Scientist: A methionine on a strand of the target sits amid this site, between a charged helix and a charged loop. The target is the SEP domain of human NSFL1 cofactor p47, and the design is an 86-residue minibinder.

Target: DVHVVLKLWKSGFSLDNGELRSYQDPSNAQFLESIRRGEVPAELRRLAHGGQVNLDMEDHRDEDFV

Starting binder: SDEEEEKLALRVFRVLRRRGGAAAYQAIAVALTYANIASKSLRRRMRRGGLYVRISPKDARRIKRDFKRIKEELGGEVAAEAAAEE

Colleague: Every structure and outcome here is computed, with no binding measurements involved. Each candidate is compared with the reference, the best design so far.

Scientist: What about Y25→W with Q26→K? In binder helix 2, Y25 touches target Y23 and Q24, while Q26 meets target K10, Y23 and R61, hydrogen-bonding to K10's backbone.

Colleague: Predicted binding is about unchanged. W25 keeps target Y23, and K26 only grazes the target, so that hydrogen bond seems dispensable.

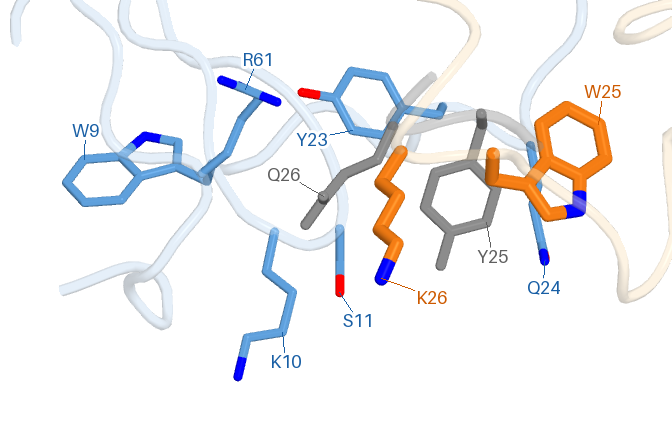
Y25→W and Q26→K near target K10, Y23 and Q24, with old side chains gray, new ones orange and target residues blue. In every panel, a dashed line is a polar contact in that particular model; the discussion ignores those that don't recur across predictions.

Scientist: And F13→D with Y25→V? Binder F13, in helix 1, lies against target E33 and R36.

Colleague: The pair is predicted to be harmless. V25 retains target Y23, and D13 forms a salt bridge with target R36, perhaps offsetting contacts lost elsewhere.

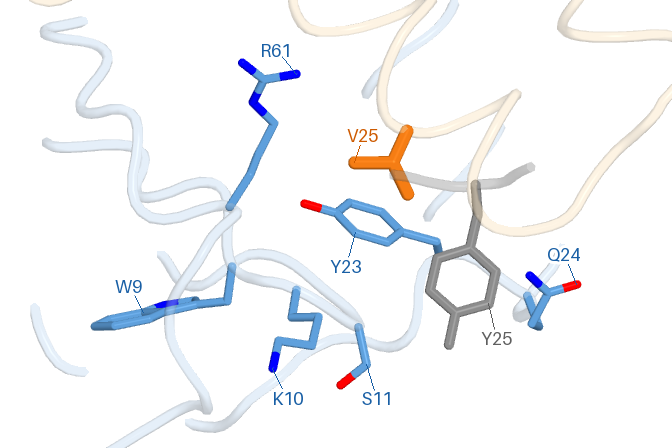
Y25→V near target Y23 and Q24.

Scientist: V30→E with I63→E? Binder V30 rests on target R61, and I63, in helix 4, grazes target D59 and R61.

Colleague: Predicted binding is weaker. Both glutamates pair with target R61, but E63 also approaches the target's acidic D59. Repulsion, or the cost of burying charge, may outweigh the salt bridges.

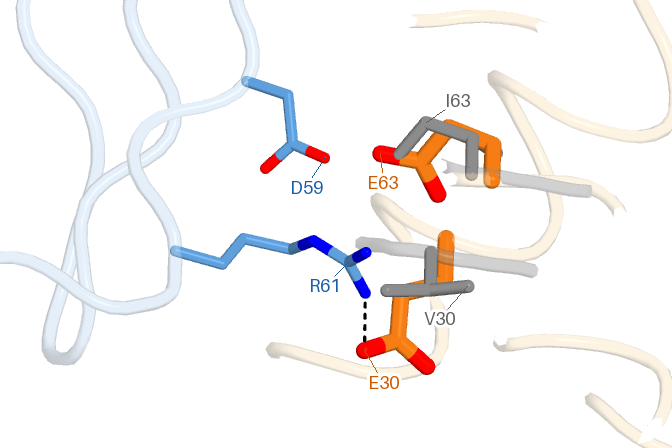
V30→E and I63→E near target D59 and R61.

Scientist: L32→I with N36→I, in helix 2? Binder L32 touches the target's L32 and R36, while N36 has no steady partner.

Colleague: Predicted binding is improved, and this becomes the reference. I32 keeps those contacts, and I36 reaches target I35. Extra nonpolar contact with the target helix may help, though neither swap is isolated.

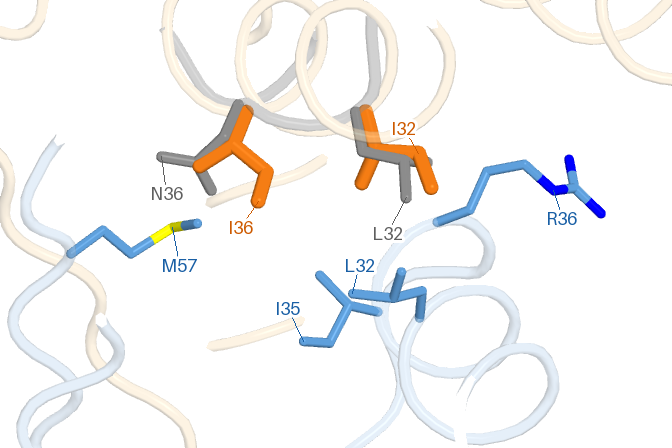
L32→I and N36→I near target L32, I35 and R36.

Scientist: What does I36→P do, at that contact with target I35?

Colleague: It leaves predicted binding about the same. Proline loses the contact and usually strains helices, so I doubt that touching I35 alone explains the previous gain.

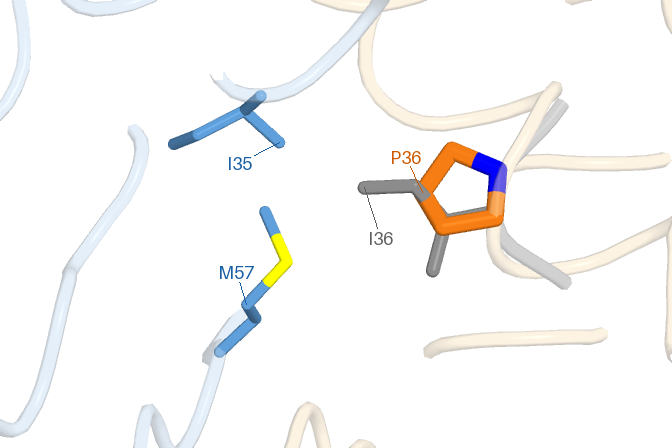
I36→P near target I35 and M57.

Scientist: I32→D with Y52→W? Binder I32 meets target L32 and R36. Y52, on the binder's strand, lies over target Q52 and N54, with backbone bonds to target V53 and L55.

Colleague: This candidate is about as likely to bind, by the model. D32 trades target L32 for a salt bridge with R36, plausibly an even exchange. W52 keeps its contacts and adds a hydrogen bond to target Q52.

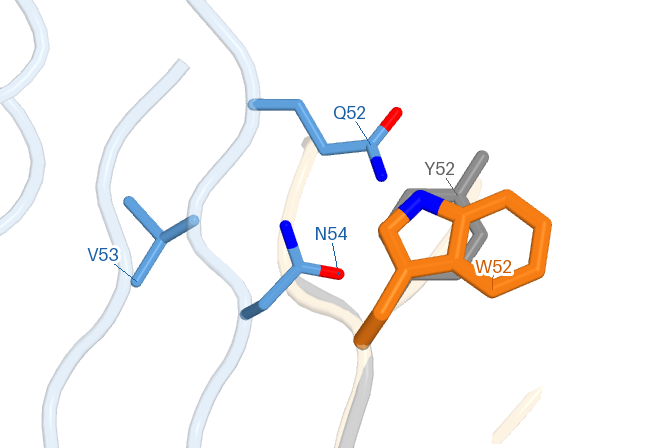
Y52→W near target Q52, V53 and N54.

Scientist: Q26→R with L51→Y? Binder Q26 bonds to target K10's backbone, and L51, on the strand, nestles against target V40, V53 and L55.

Colleague: Predicted binding is reduced. R26 keeps the bond, while Y51 loses target L55 and spreads along the loop from G38 to P41. The ring may fit this hydrophobic patch poorly, though R26 could contribute.

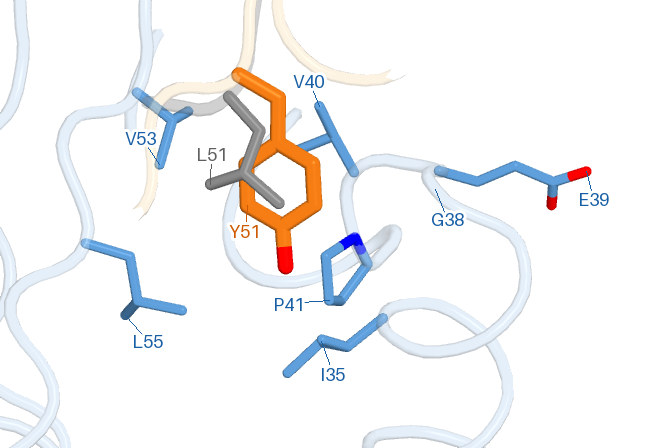
L51→Y near target V40, V53 and L55.

Scientist: T33→I with Y52→R? Binder T33 touches that central methionine, target M57, and Y52 covers target Q52 and N54.

Colleague: Together they are predicted to be harmless. I33 adds target L8. R52 loses the side-chain contacts but keeps the backbone bonds, suggesting that strand pairing matters more here.

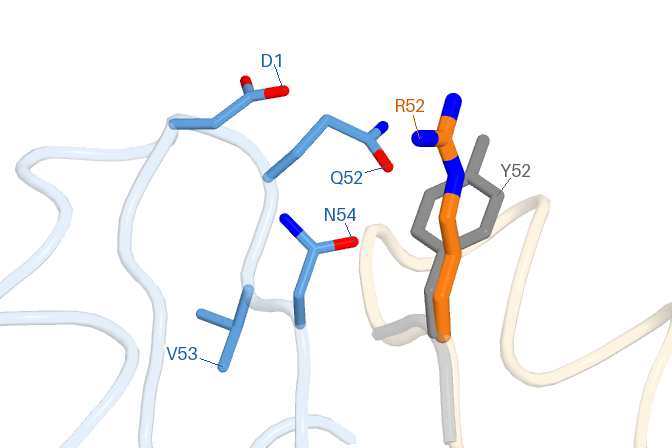
Y52→R near target Q52, V53 and N54.

Scientist: V30→I, where the binder's valine leans on target R61?

Colleague: Predicted binding holds level. Isoleucine touches the same arginine, so its extra carbon apparently adds little.

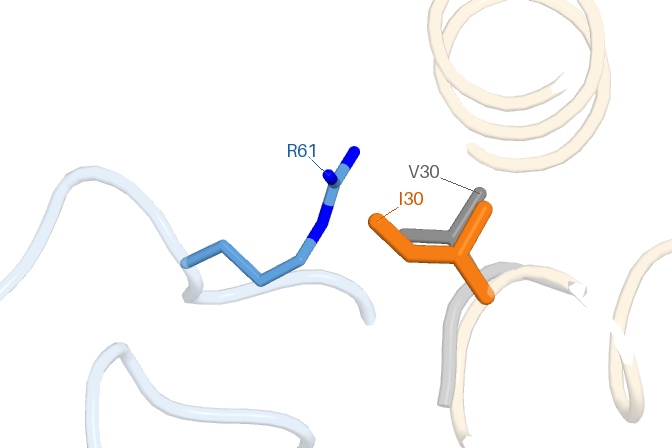
V30→I beside target R61.

Scientist: R62→N? Binder R62, in helix 4, forms salt bridges with target D59 and D62, close to the like-charged R61.

Colleague: The model finds little difference. N62 only brushes target D59 and R61. Losing attraction and repulsion together may roughly cancel.

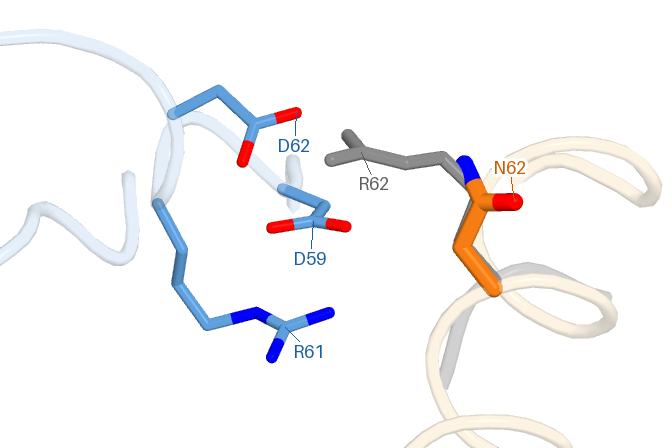
R62→N near target D59, R61 and D62.

Scientist: And R62→K at those salt bridges, with I63→N? Binder I63 skims target L8, D59 and R61.

Colleague: Predicted binding is essentially unchanged. Lysine preserves both bridges, and N63 grazes target R61. Contacts shift elsewhere, including binder T33 leaving target M57, with no evident net cost.

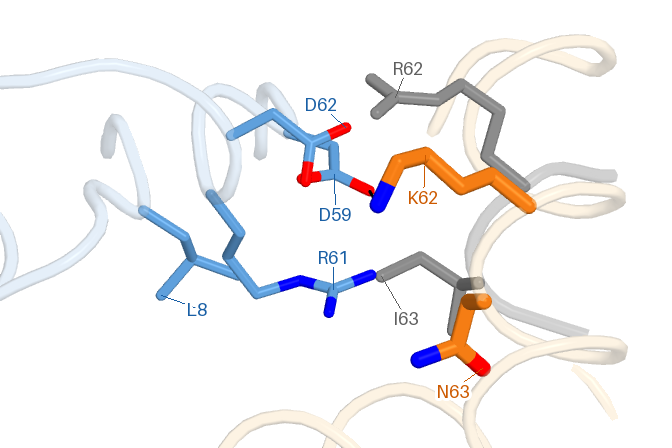
R62→K and I63→N near target L8, D59, R61 and D62.

Scientist: Y25→L with I32→Y? Binder Y25 covers target Y23 and Q24, and I32 meets target L32 and R36.

Colleague: These swaps are predicted to be neutral. Those contacts persist, and Y32 adds a hydrogen bond to target E33. Position 32 seems to accept quite different side chains.

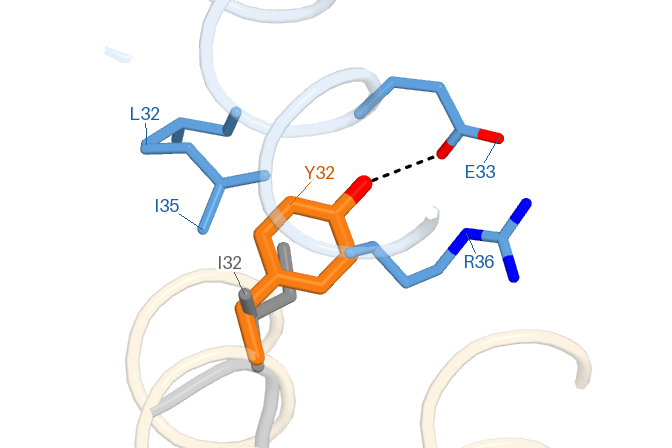
I32→Y near target L32, E33 and R36.

Scientist: R17→Y with D66→E? Binder R17 makes a salt bridge with target E33, and binder D66 makes one with target R61.

Colleague: Predicted binding hardly moves. Y17 has no steady contact, and E66 touches R61 without the bridge. Such ion pairs may be worth little because water competes for them.

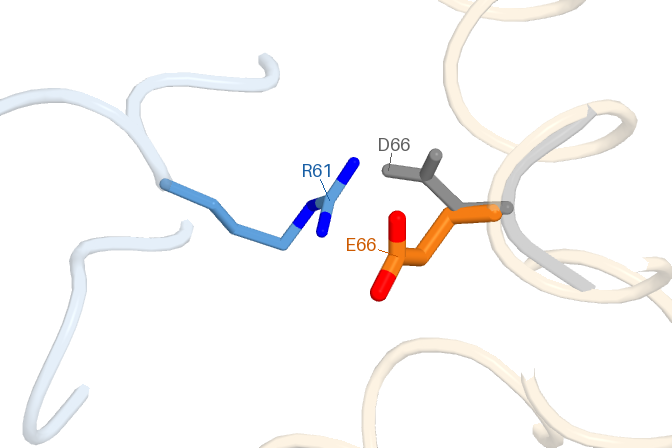
D66→E beside target R61.

Scientist: L51→R alone, where the leucine sits against target V40, V53 and L55?

Colleague: The binder is far less likely to bind, by the model. R51 hydrogen-bonds to the backbone of target G38 and E39 but leaves target V53 and L55. As with tyrosine, reaching the loop seems a poor substitute for nonpolar contact with the strand.

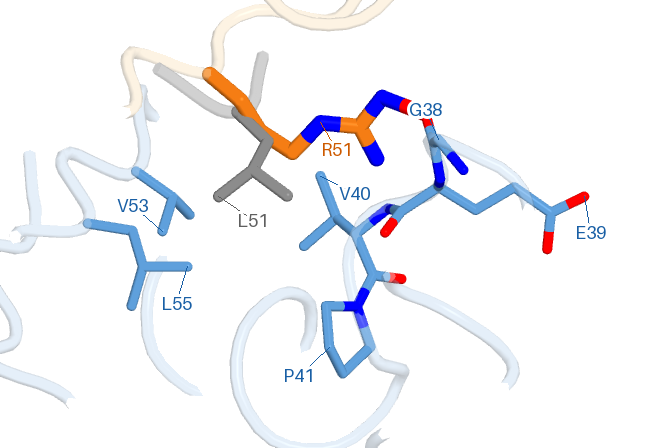
L51→R near target G38, E39, V40, V53 and L55.

Scientist: Y25→G, at the ring lying on target Y23 and Q24?

Colleague: That is predicted to be helpful, and it joins the reference. G25 scarcely reaches Y23, while binder Q26 gains a hydrogen bond to target R61. Since tryptophan, valine and leucine appeared in neutral pairs, removing the side chain entirely may be what lets its neighbour settle.

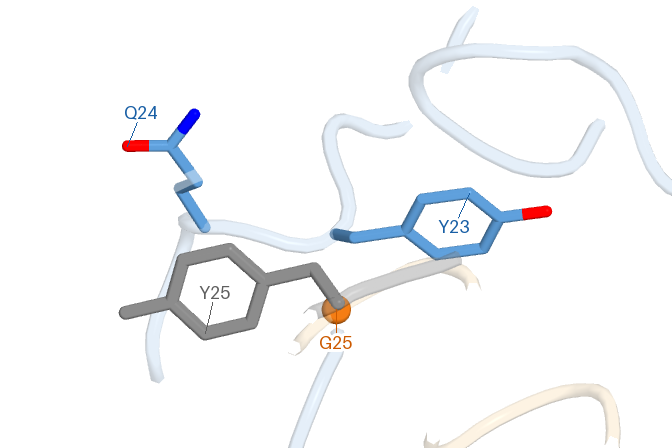
Y25→G near target Y23 and Q24.

Scientist: G25→Y with D59→N? Binder G25 grazes target Y23. The binder's D59 bonds to the backbone of the target's D59, despite their like charges.

Colleague: Predicted binding is weaker. Y25 regains its contacts, binder Q26 loses its bond to target R61, and N59 loses the backbone bond. Undoing the glycine could explain the drop, so the asparagine's share is unclear.

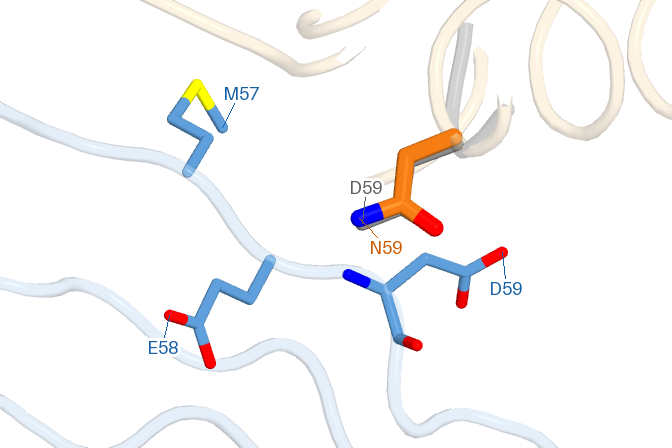
D59→N near target M57, E58 and D59.

Scientist: F13→I with G49→N? Binder F13 now touches target R36, and G49, in helix 3, just brushes target V40.

Colleague: Predicted binding is much stronger, and both swaps are kept. I13 still touches R36, N49 hydrogen-bonds to the backbone of target G38, and binder R45 gains a bond to that of target R37. Securing the end of the target helix may explain the gain, but neither swap can be credited alone.

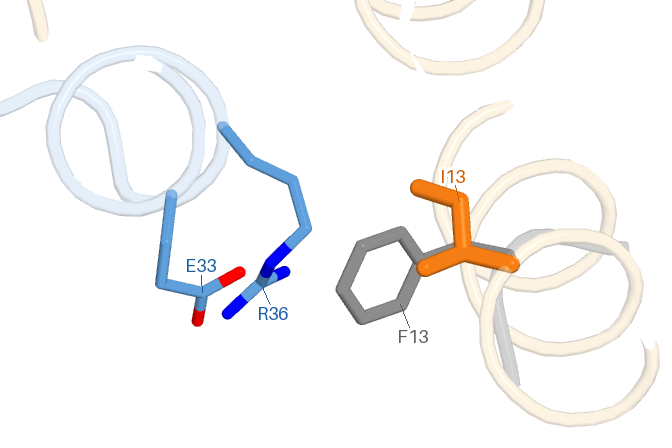
F13→I near target E33 and R36.

Scientist: Which design comes out best overall?

Colleague: That candidate, carrying F13→I, Y25→G, L32→I, N36→I and G49→N. Its predicted binding is far stronger than the starting binder's, and the interface is modelled with confidence.

Final binder: SDEEEEKLALRVIRVLRRRGGAAAGQAIAVAITYAIIASKSLRRRMRRNGLYVRISPKDARRIKRDFKRIKEELGGEVAAEAAAEE

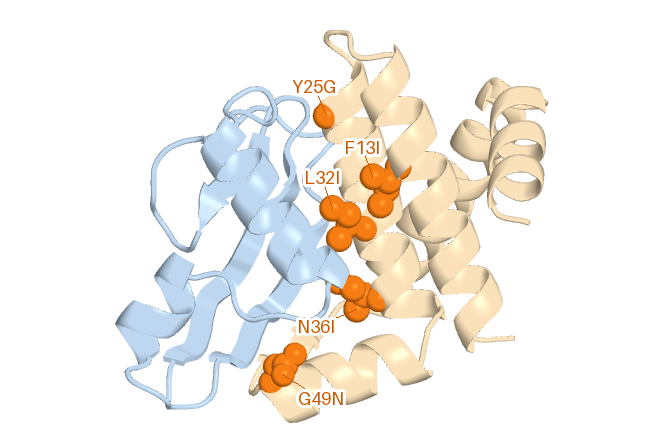
The final complex, with the target pale blue, the binder pale orange and side chains that differ from the start as orange spheres.

Scientist: So what does this target want from a binder?

Colleague: The predictions favor a binder strand paired with the backbone of target V53, L55 and M57. Its clearest side-chain preference is an aliphatic residue like leucine at binder position 51, while binder V53 covers target L55 and M57. They also favor glycine at binder position 25, isoleucines at 32 and 36 together, and I13 combined with N49, whose polar group can reach the target's loop backbone.

Binder positions 32, 52 and 62 look tolerant, and extra salt bridges bring no reliable predicted gain. The things to avoid, by the model, are arginine and probably tyrosine at 51, and glutamates together at 30 and 63, facing target D59 and R61.